Researcher: The target is a bacterial MoaD/ThiS family protein.

Target sequence: MAIVHFSSELAQHTGGEQRVEIEALRVVDLVEALCERFPALRGHIDRMAVAIDDEVHGDPEFQRLADDSEIHFVPRLRGG

Starting minibinder: PSLRDFFSQEVFDLIKKRLGITEGDLDELGRKMMERIPESQFRLLREENSPREIARDLTRLIKWRFPRTLRRILRRHRRLHQ

Here is the predicted structure of the unmutated complex.
């Protein structure tokens, strides 16, 4: 089970839930499961980076998840 | 390089069927995927996966990272036109 944490902003789209557990093999599987459970998340996380166990991964879309992985969606910012 | 350099035609046929999109629509999405997603991620997905698993995961990627593009494409195809 991966553990997903939502910011206060994203929690507006989960009915206020800030912590959920999801069974998923890869990051894309996790996101699909989240969006099936919370349809309002679609379009709000599409450009966000993903932190896995406190490491920010820009594009880990097909990376396998370990049991008890801690997941955060974080803003993707590029100065330029 | 194009997305077609990584995956078989069977994968693309499955994606088209799952999403209800045309070959041209998928080419548009493929270009966006190659601009946004590192090639290393597509190589990772290709390892030890069947065409069905690859198509499923690419479909999930499209729905996650390109929801507005997908919605626009789907609106064009049926009763979403004016």
């Amino acid at each position: 089970m991966a553990i997903v944490h939502f910011s206060s902003e994203l929690a507006q789209h989960t009915g206020g839930e800030q912590r959920v557990e999801i069974e998923a093999l890869r990051v894309v599987d996790l996101v699909e499961a989240l969006c099936e459970r919370f349809p309002a998340l679609r379009g709000h996380i599409d450009r966000m980076a993903v932190a896995i166990d406190d490491e920010v991964h820009g594009d880990p879309e097909f990376q396998r998840l370990a049991d008890d992985s801690e997941i955060h969606f974080v803003p993707r910012l590029r100065g330029g | 390089p194009s997305l077609r350099d990584f995956f078989s035609q069977e994968v693309f046929d499955l994606i088209k069927k799952r999403l209800g999109i045309t070959e041209g629509d998928l080419d548009e999405l493929g270009r966006k995927m190659m601009e946004r997603i590192p090639e290393s991620q597509f190589r990772l997905l290709r390892e030890e996966n069947s065409p069905r698993e690859i198509a499923r995961d690419l479909t999930r990627l499209i729905k996650w990272r390109f929801p507005r593009t997908l919605r626009r494409i789907l609106r064009r195809h049926r009763r979403l036109h004016q």

Modeller: Every structure and outcome discussed here is computed, not measured.

Researcher: What does R65->K do? The binder's R65, in helix 4, hydrogen-bonds to the target's D46 and M48 backbone and forms a salt bridge with its E61.

Modeller: Predicted binding is greatly reduced, with no reliable placement for the mutant. Lysine keeps the charge but probably cannot reproduce the spread of hydrogen bonds from arginine's branched tip.

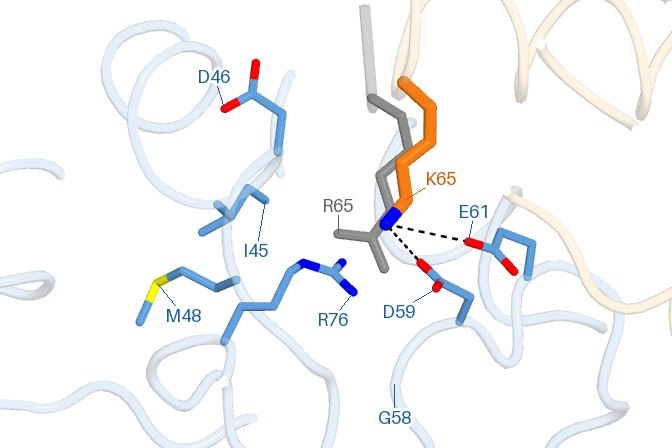
R65->K beside target D46, M48 and E61, with the old side chain gray, the new one orange and target residues blue. Only one of the repeated predictions is pictured each time, with dashes for its possible hydrogen bonds; the text goes by what most predictions agree on, which may be fewer bonds.

Researcher: And L58->Y? This helix 4 leucine rests against the target's F62.

Modeller: The mutant is predicted to bind more weakly. Tyrosine only grazes F62, so its larger, rigid ring may fit poorly here.

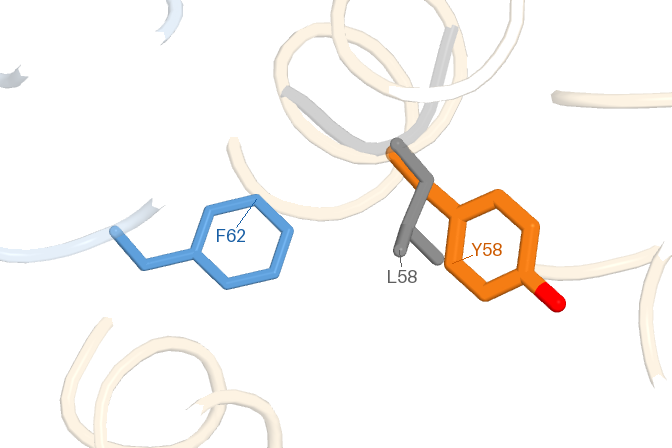
L58->Y with target F62.

Researcher: What about R60->K with L80->E? The binder's R60 lies against target V28 and E32 and pairs with D29. L80, in helix 5, has no lasting target contact.

Modeller: Predicted binding is improved, making this the parent, our running best. K60 keeps arginine's contacts, E80 stays off the interface, and the binder's K63 loses its salt bridge to target E32. The contacts don't explain the gain, and neither swap can be credited alone.

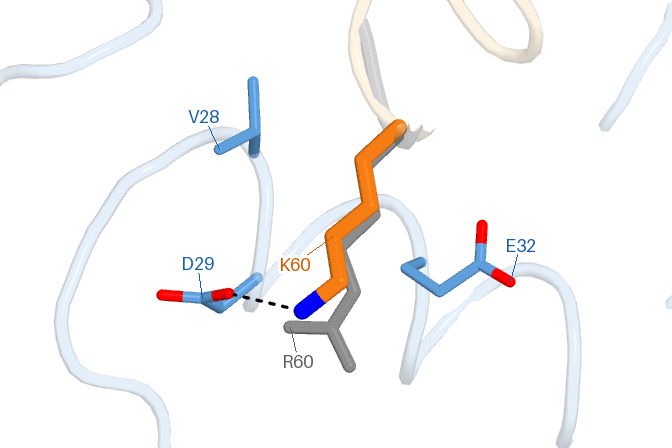
R60->K with target V28, D29 and E32.

Researcher: Take W64->I with R65->Y. The binder's W64 nestles among target V27, V28, V31, I45 and V50 and hydrogen-bonds to the I45 backbone. R65 has its backbone bonds and pairs with target D59 and E61.

Modeller: Together they are predicted to be very damaging, and no dependable complex emerges. Isoleucine probably underfills the hydrophobic pocket and tyrosine lacks the charge, though their effects can't be separated.

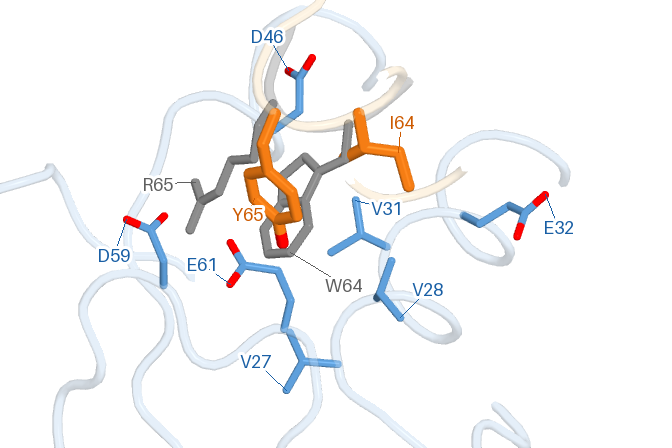
W64->I and R65->Y near target V27, V28, V31, D59 and E61.

Researcher: How does D57->E fare? The binder's D57 pairs with target R26, touches V28 and F62, and sits near the like-charged D29.

Modeller: It is predicted to bind more tightly and becomes the parent. E57 loses the R26 salt bridge, but the binder's L61 gains contact with target V28, and its K63 pairs with target E32 again. A small shift of helix 4 might be responsible.

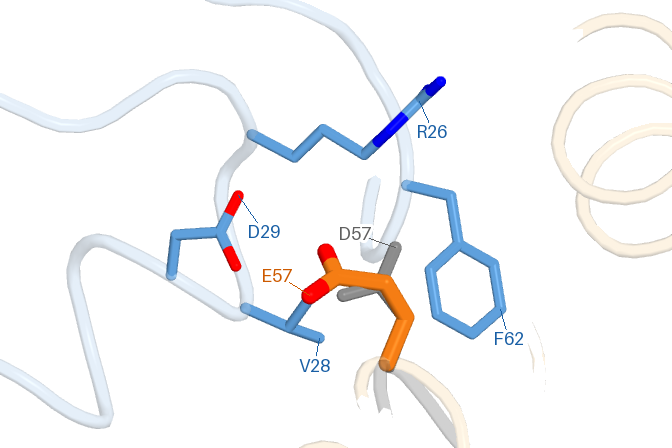
D57->E with target R26, V28, D29 and F62.

Researcher: What of R68->I? This helix 5 arginine forms a salt bridge with target D46, close to the positive R47.

Modeller: Predicted binding is much weaker. Isoleucine makes no lasting contact, and the bridge from binder K63 to target E32 goes too. Pairing with D46 apparently outweighs any repulsion from R47.

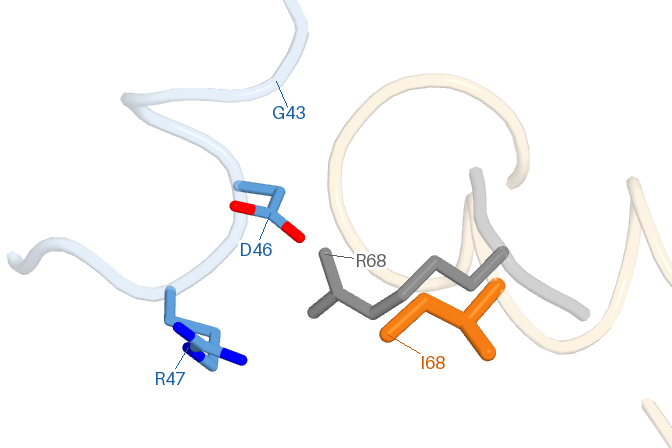
R68->I with target G43, D46 and R47.

Researcher: And L58->I with R65->A? The binder's L58 touches target F62, while R65 binds the target backbone at D46, M48 and G58, plus the acidic D59 and E61.

Modeller: This is predicted to destabilize the complex severely, leaving its arrangement uncertain. Alanine can make none of arginine's side-chain bonds, which could suffice, so isoleucine's part is unknown.

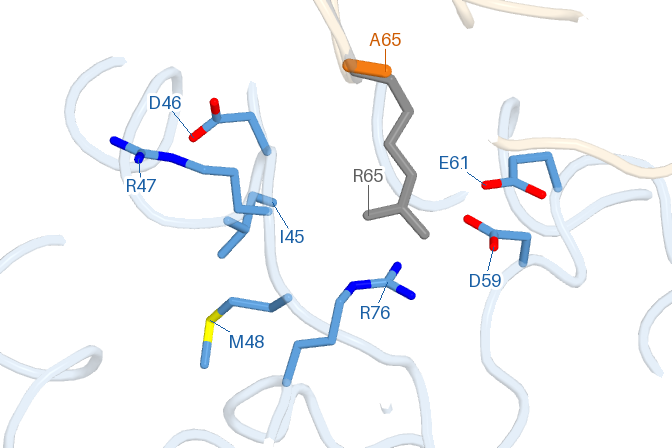
R65->A overlaid on the parent's pose, near target D46, M48, D59 and E61.

Researcher: Consider F42->R, K60->E and K63->M. The binder's F42, in helix 3, contacts target F62. Its K60 and K63 pair with target D29 and E32 respectively.

Modeller: Predicted binding falls sharply, with no trustworthy docking. Plausibly, E60 repels the acidic patch, M63 forfeits a salt bridge and R42 brings charge into a hydrophobic contact, but their shares are unknown.

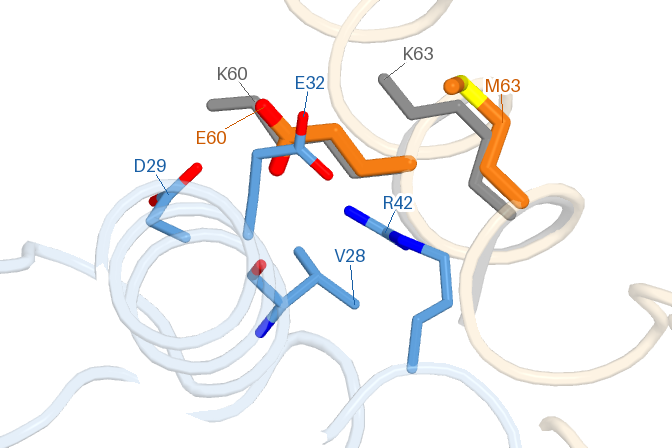
K60->E and K63->M overlaid on the parent's pose, with target V28, D29, E32 and R42.

Researcher: What about R36->K, L45->I and L61->F? The binder's R36, in helix 2, pairs with target D59. Its L45 and L61 touch target F62, and L61 also meets V28 and E61.

Modeller: The trio is predicted to be highly damaging, and the binder finds no settled position. Phenylalanine might crowd the interface, but any of the swaps could be responsible.

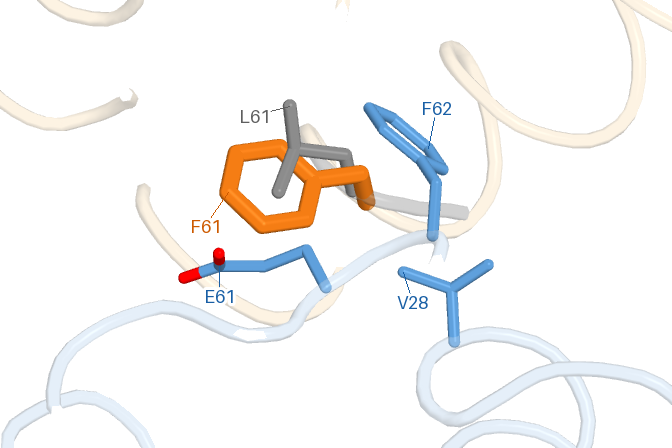
L61->F overlaid on the parent's pose, with target V28, E61 and F62.

Researcher: And R36->Y, L61->R and K63->E? The binder's R36 and K63 pair with target D59 and E32, and its L61 sits between target V28 and F62.

Modeller: Here predicted binding is far weaker, without a credible complex. Removing positive partners for the target's acids while wedging a charge between hydrophobic residues may all contribute.

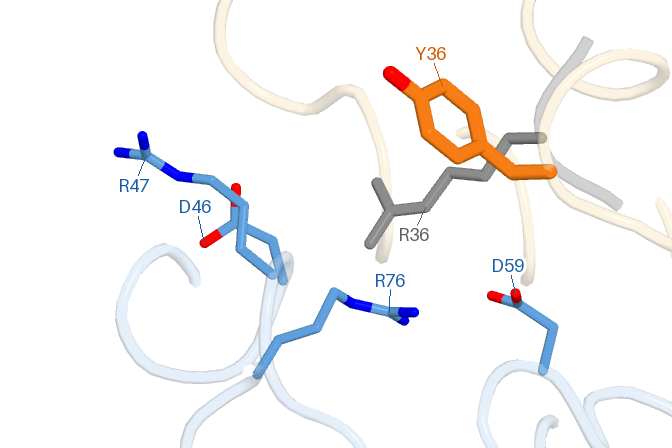
R36->Y overlaid on the parent's pose, with target D46, R47, D59 and R76.

Researcher: How about E48->Q with L61->W? The binder's E48, in helix 3, pairs with target R64, and its L61 contacts target V28, E61 and F62.

Modeller: The mutant is predicted to bind much more weakly and cannot be placed reliably. Glutamine gives up the charge and tryptophan may be too bulky, but neither is tested alone.

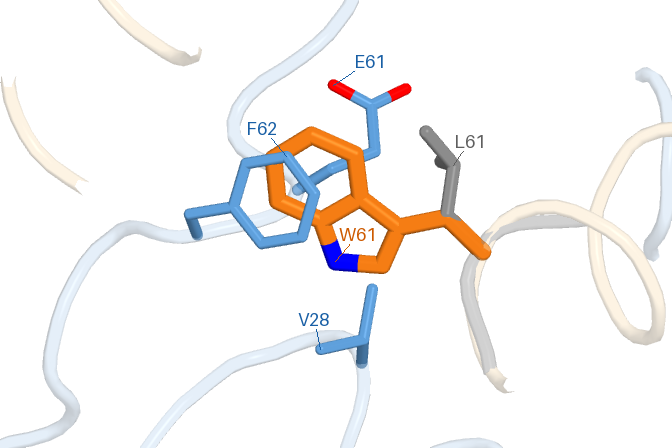
L61->W overlaid on the parent's pose, with target V28, E61 and F62.

Researcher: What does R36->K do by itself? That binder arginine pairs with target D59, near R76.

Modeller: Predicted binding is greatly reduced. The shorter lysine hardly reaches D59, suggesting that reach and shape matter as well as charge. This swap could explain the earlier loss with L45->I and L61->F.

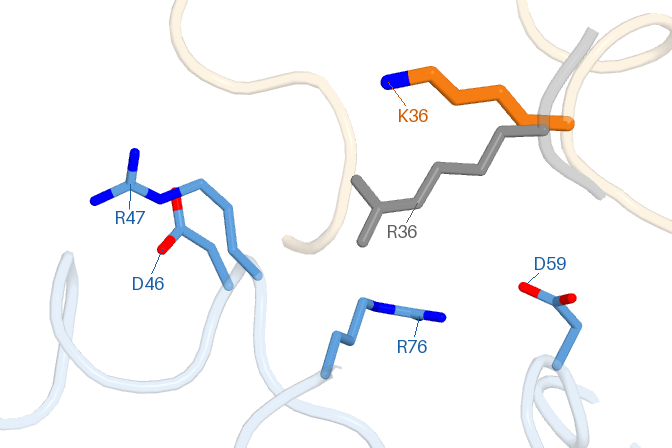
R36->K with target D46, R47, D59 and R76.

Researcher: And Q41->H with K63->E? The binder's Q41, in helix 3, touches target P60 and hydrogen-bonds to the E61 and F62 backbone. Its K63 pairs with target E32.

Modeller: The pair is predicted to destabilize the complex badly, and no clear binding mode remains. Histidine may miss the backbone bonds, or glutamate may repel E32, or both.

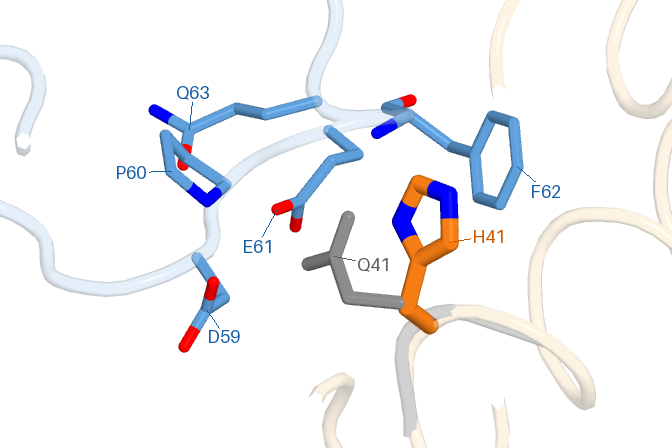
Q41->H overlaid on the parent's pose, with target P60, E61 and F62.

Researcher: Take N49->E, E57->D and L61->A. The binder's N49, in a loop, just brushes target R26. Its E57 and L61 both touch target V28 and F62.

Modeller: The combination is predicted to be advantageous and becomes the parent. E49 and the restored D57 both pair with target R26, while A61 touches only F62. The binder's R36, Q41 and R65 gain contact with target D59, F62 and E61 respectively, though its P38 leaves D59. Alanine may allow closer seating while the acids hold R26, but no swap is isolated. Since D57->E helped earlier, the preference there may depend on its neighbours.

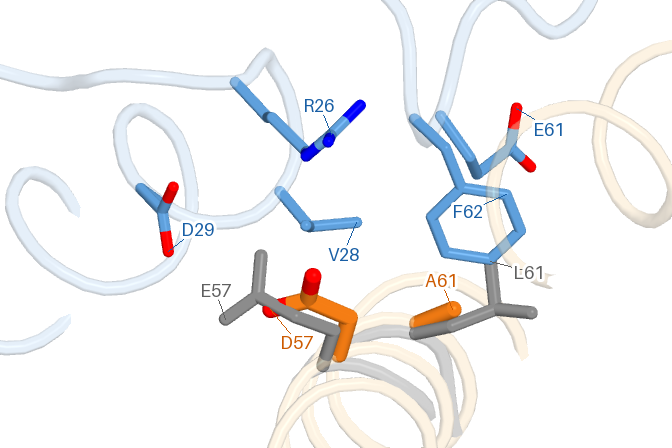
E57->D and L61->A with target R26, V28, D29, E61 and F62.

Researcher: What about R65->H? The binder's arginine still binds the target backbone at D46, M48 and G58 and pairs with D59 and E61.

Modeller: Predicted binding is much weaker. Histidine touches and hydrogen-bonds to target E61, but the backbone bonds and salt bridges vanish, and other contacts rearrange. It is probably too short, and mostly uncharged.

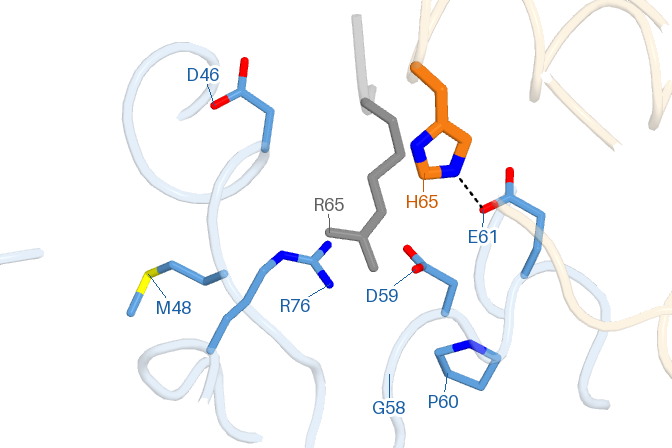
R65->H with target D46, M48, G58, D59 and E61.

Researcher: And Q41->F, L44->M and E49->R? The binder's Q41 bonds to the target's E61 and F62 backbone, L44 skims target R26, F62 and Q63, and E49 pairs with R26.

Modeller: They are predicted to be severely damaging, with no convincing complex. Phenylalanine cannot make glutamine's hydrogen bonds and arginine likely repels R26, though the blame can't be divided.

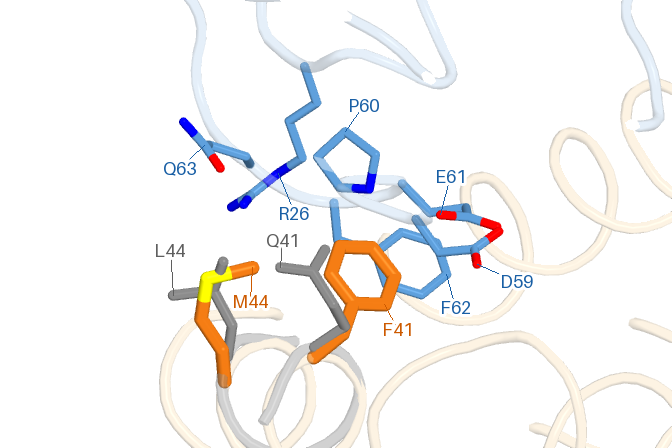
Q41->F and L44->M overlaid on the parent's pose, with target R26, E61, F62 and Q63.

Researcher: Which design is best overall?

Modeller: The one carrying N49->E, R60->K, L61->A and L80->E, with position 57 back at aspartate. Its predicted binding is far stronger than the starting design's, and its interface is modelled with confidence.

Best design: PSLRDFFSQEVFDLIKKRLGITEGDLDELGRKMMERIPESQFRLLREEESPREIARDLTKAIKWRFPRTLRRILRRHRREHQ

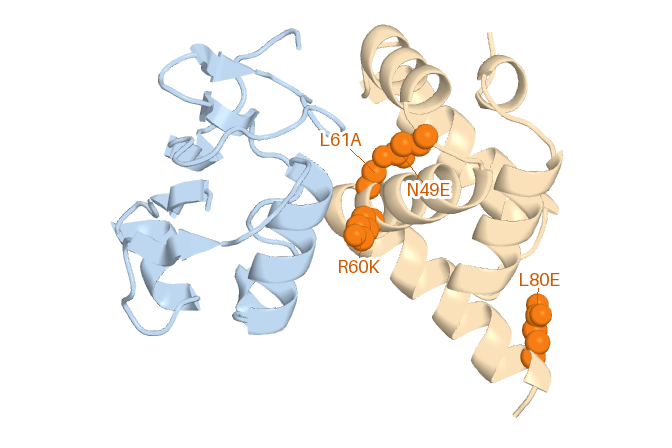
The final complex, with the target pale blue, the binder pale orange and side chains that differ from the start as orange spheres.

Researcher: What does this target want from a binder?

Modeller: The predictions favor arginine at binder positions 36, 65 and 68, facing the target's acidic D59, E61 and D46 and nearby backbone. Even lysine is a poor substitute at 36 and 65. They also favor leucine over tyrosine at 58, which joins the binder's F42 and L45 around target F62.

Other preferences rest on contacts and combined swaps, so they are less certain. These are tryptophan at 64 for the hydrophobic pocket, glutamine at 41 for backbone hydrogen bonds, and a small residue at 61. Lysines at 60 and 63 suit target D29 and E32, and acids at 48, 49 and 57 suit target R26 and R64. The predictions argue for avoiding reversed charges at these sites, extra bulk beside target F62, and any replacement of the anchoring arginines.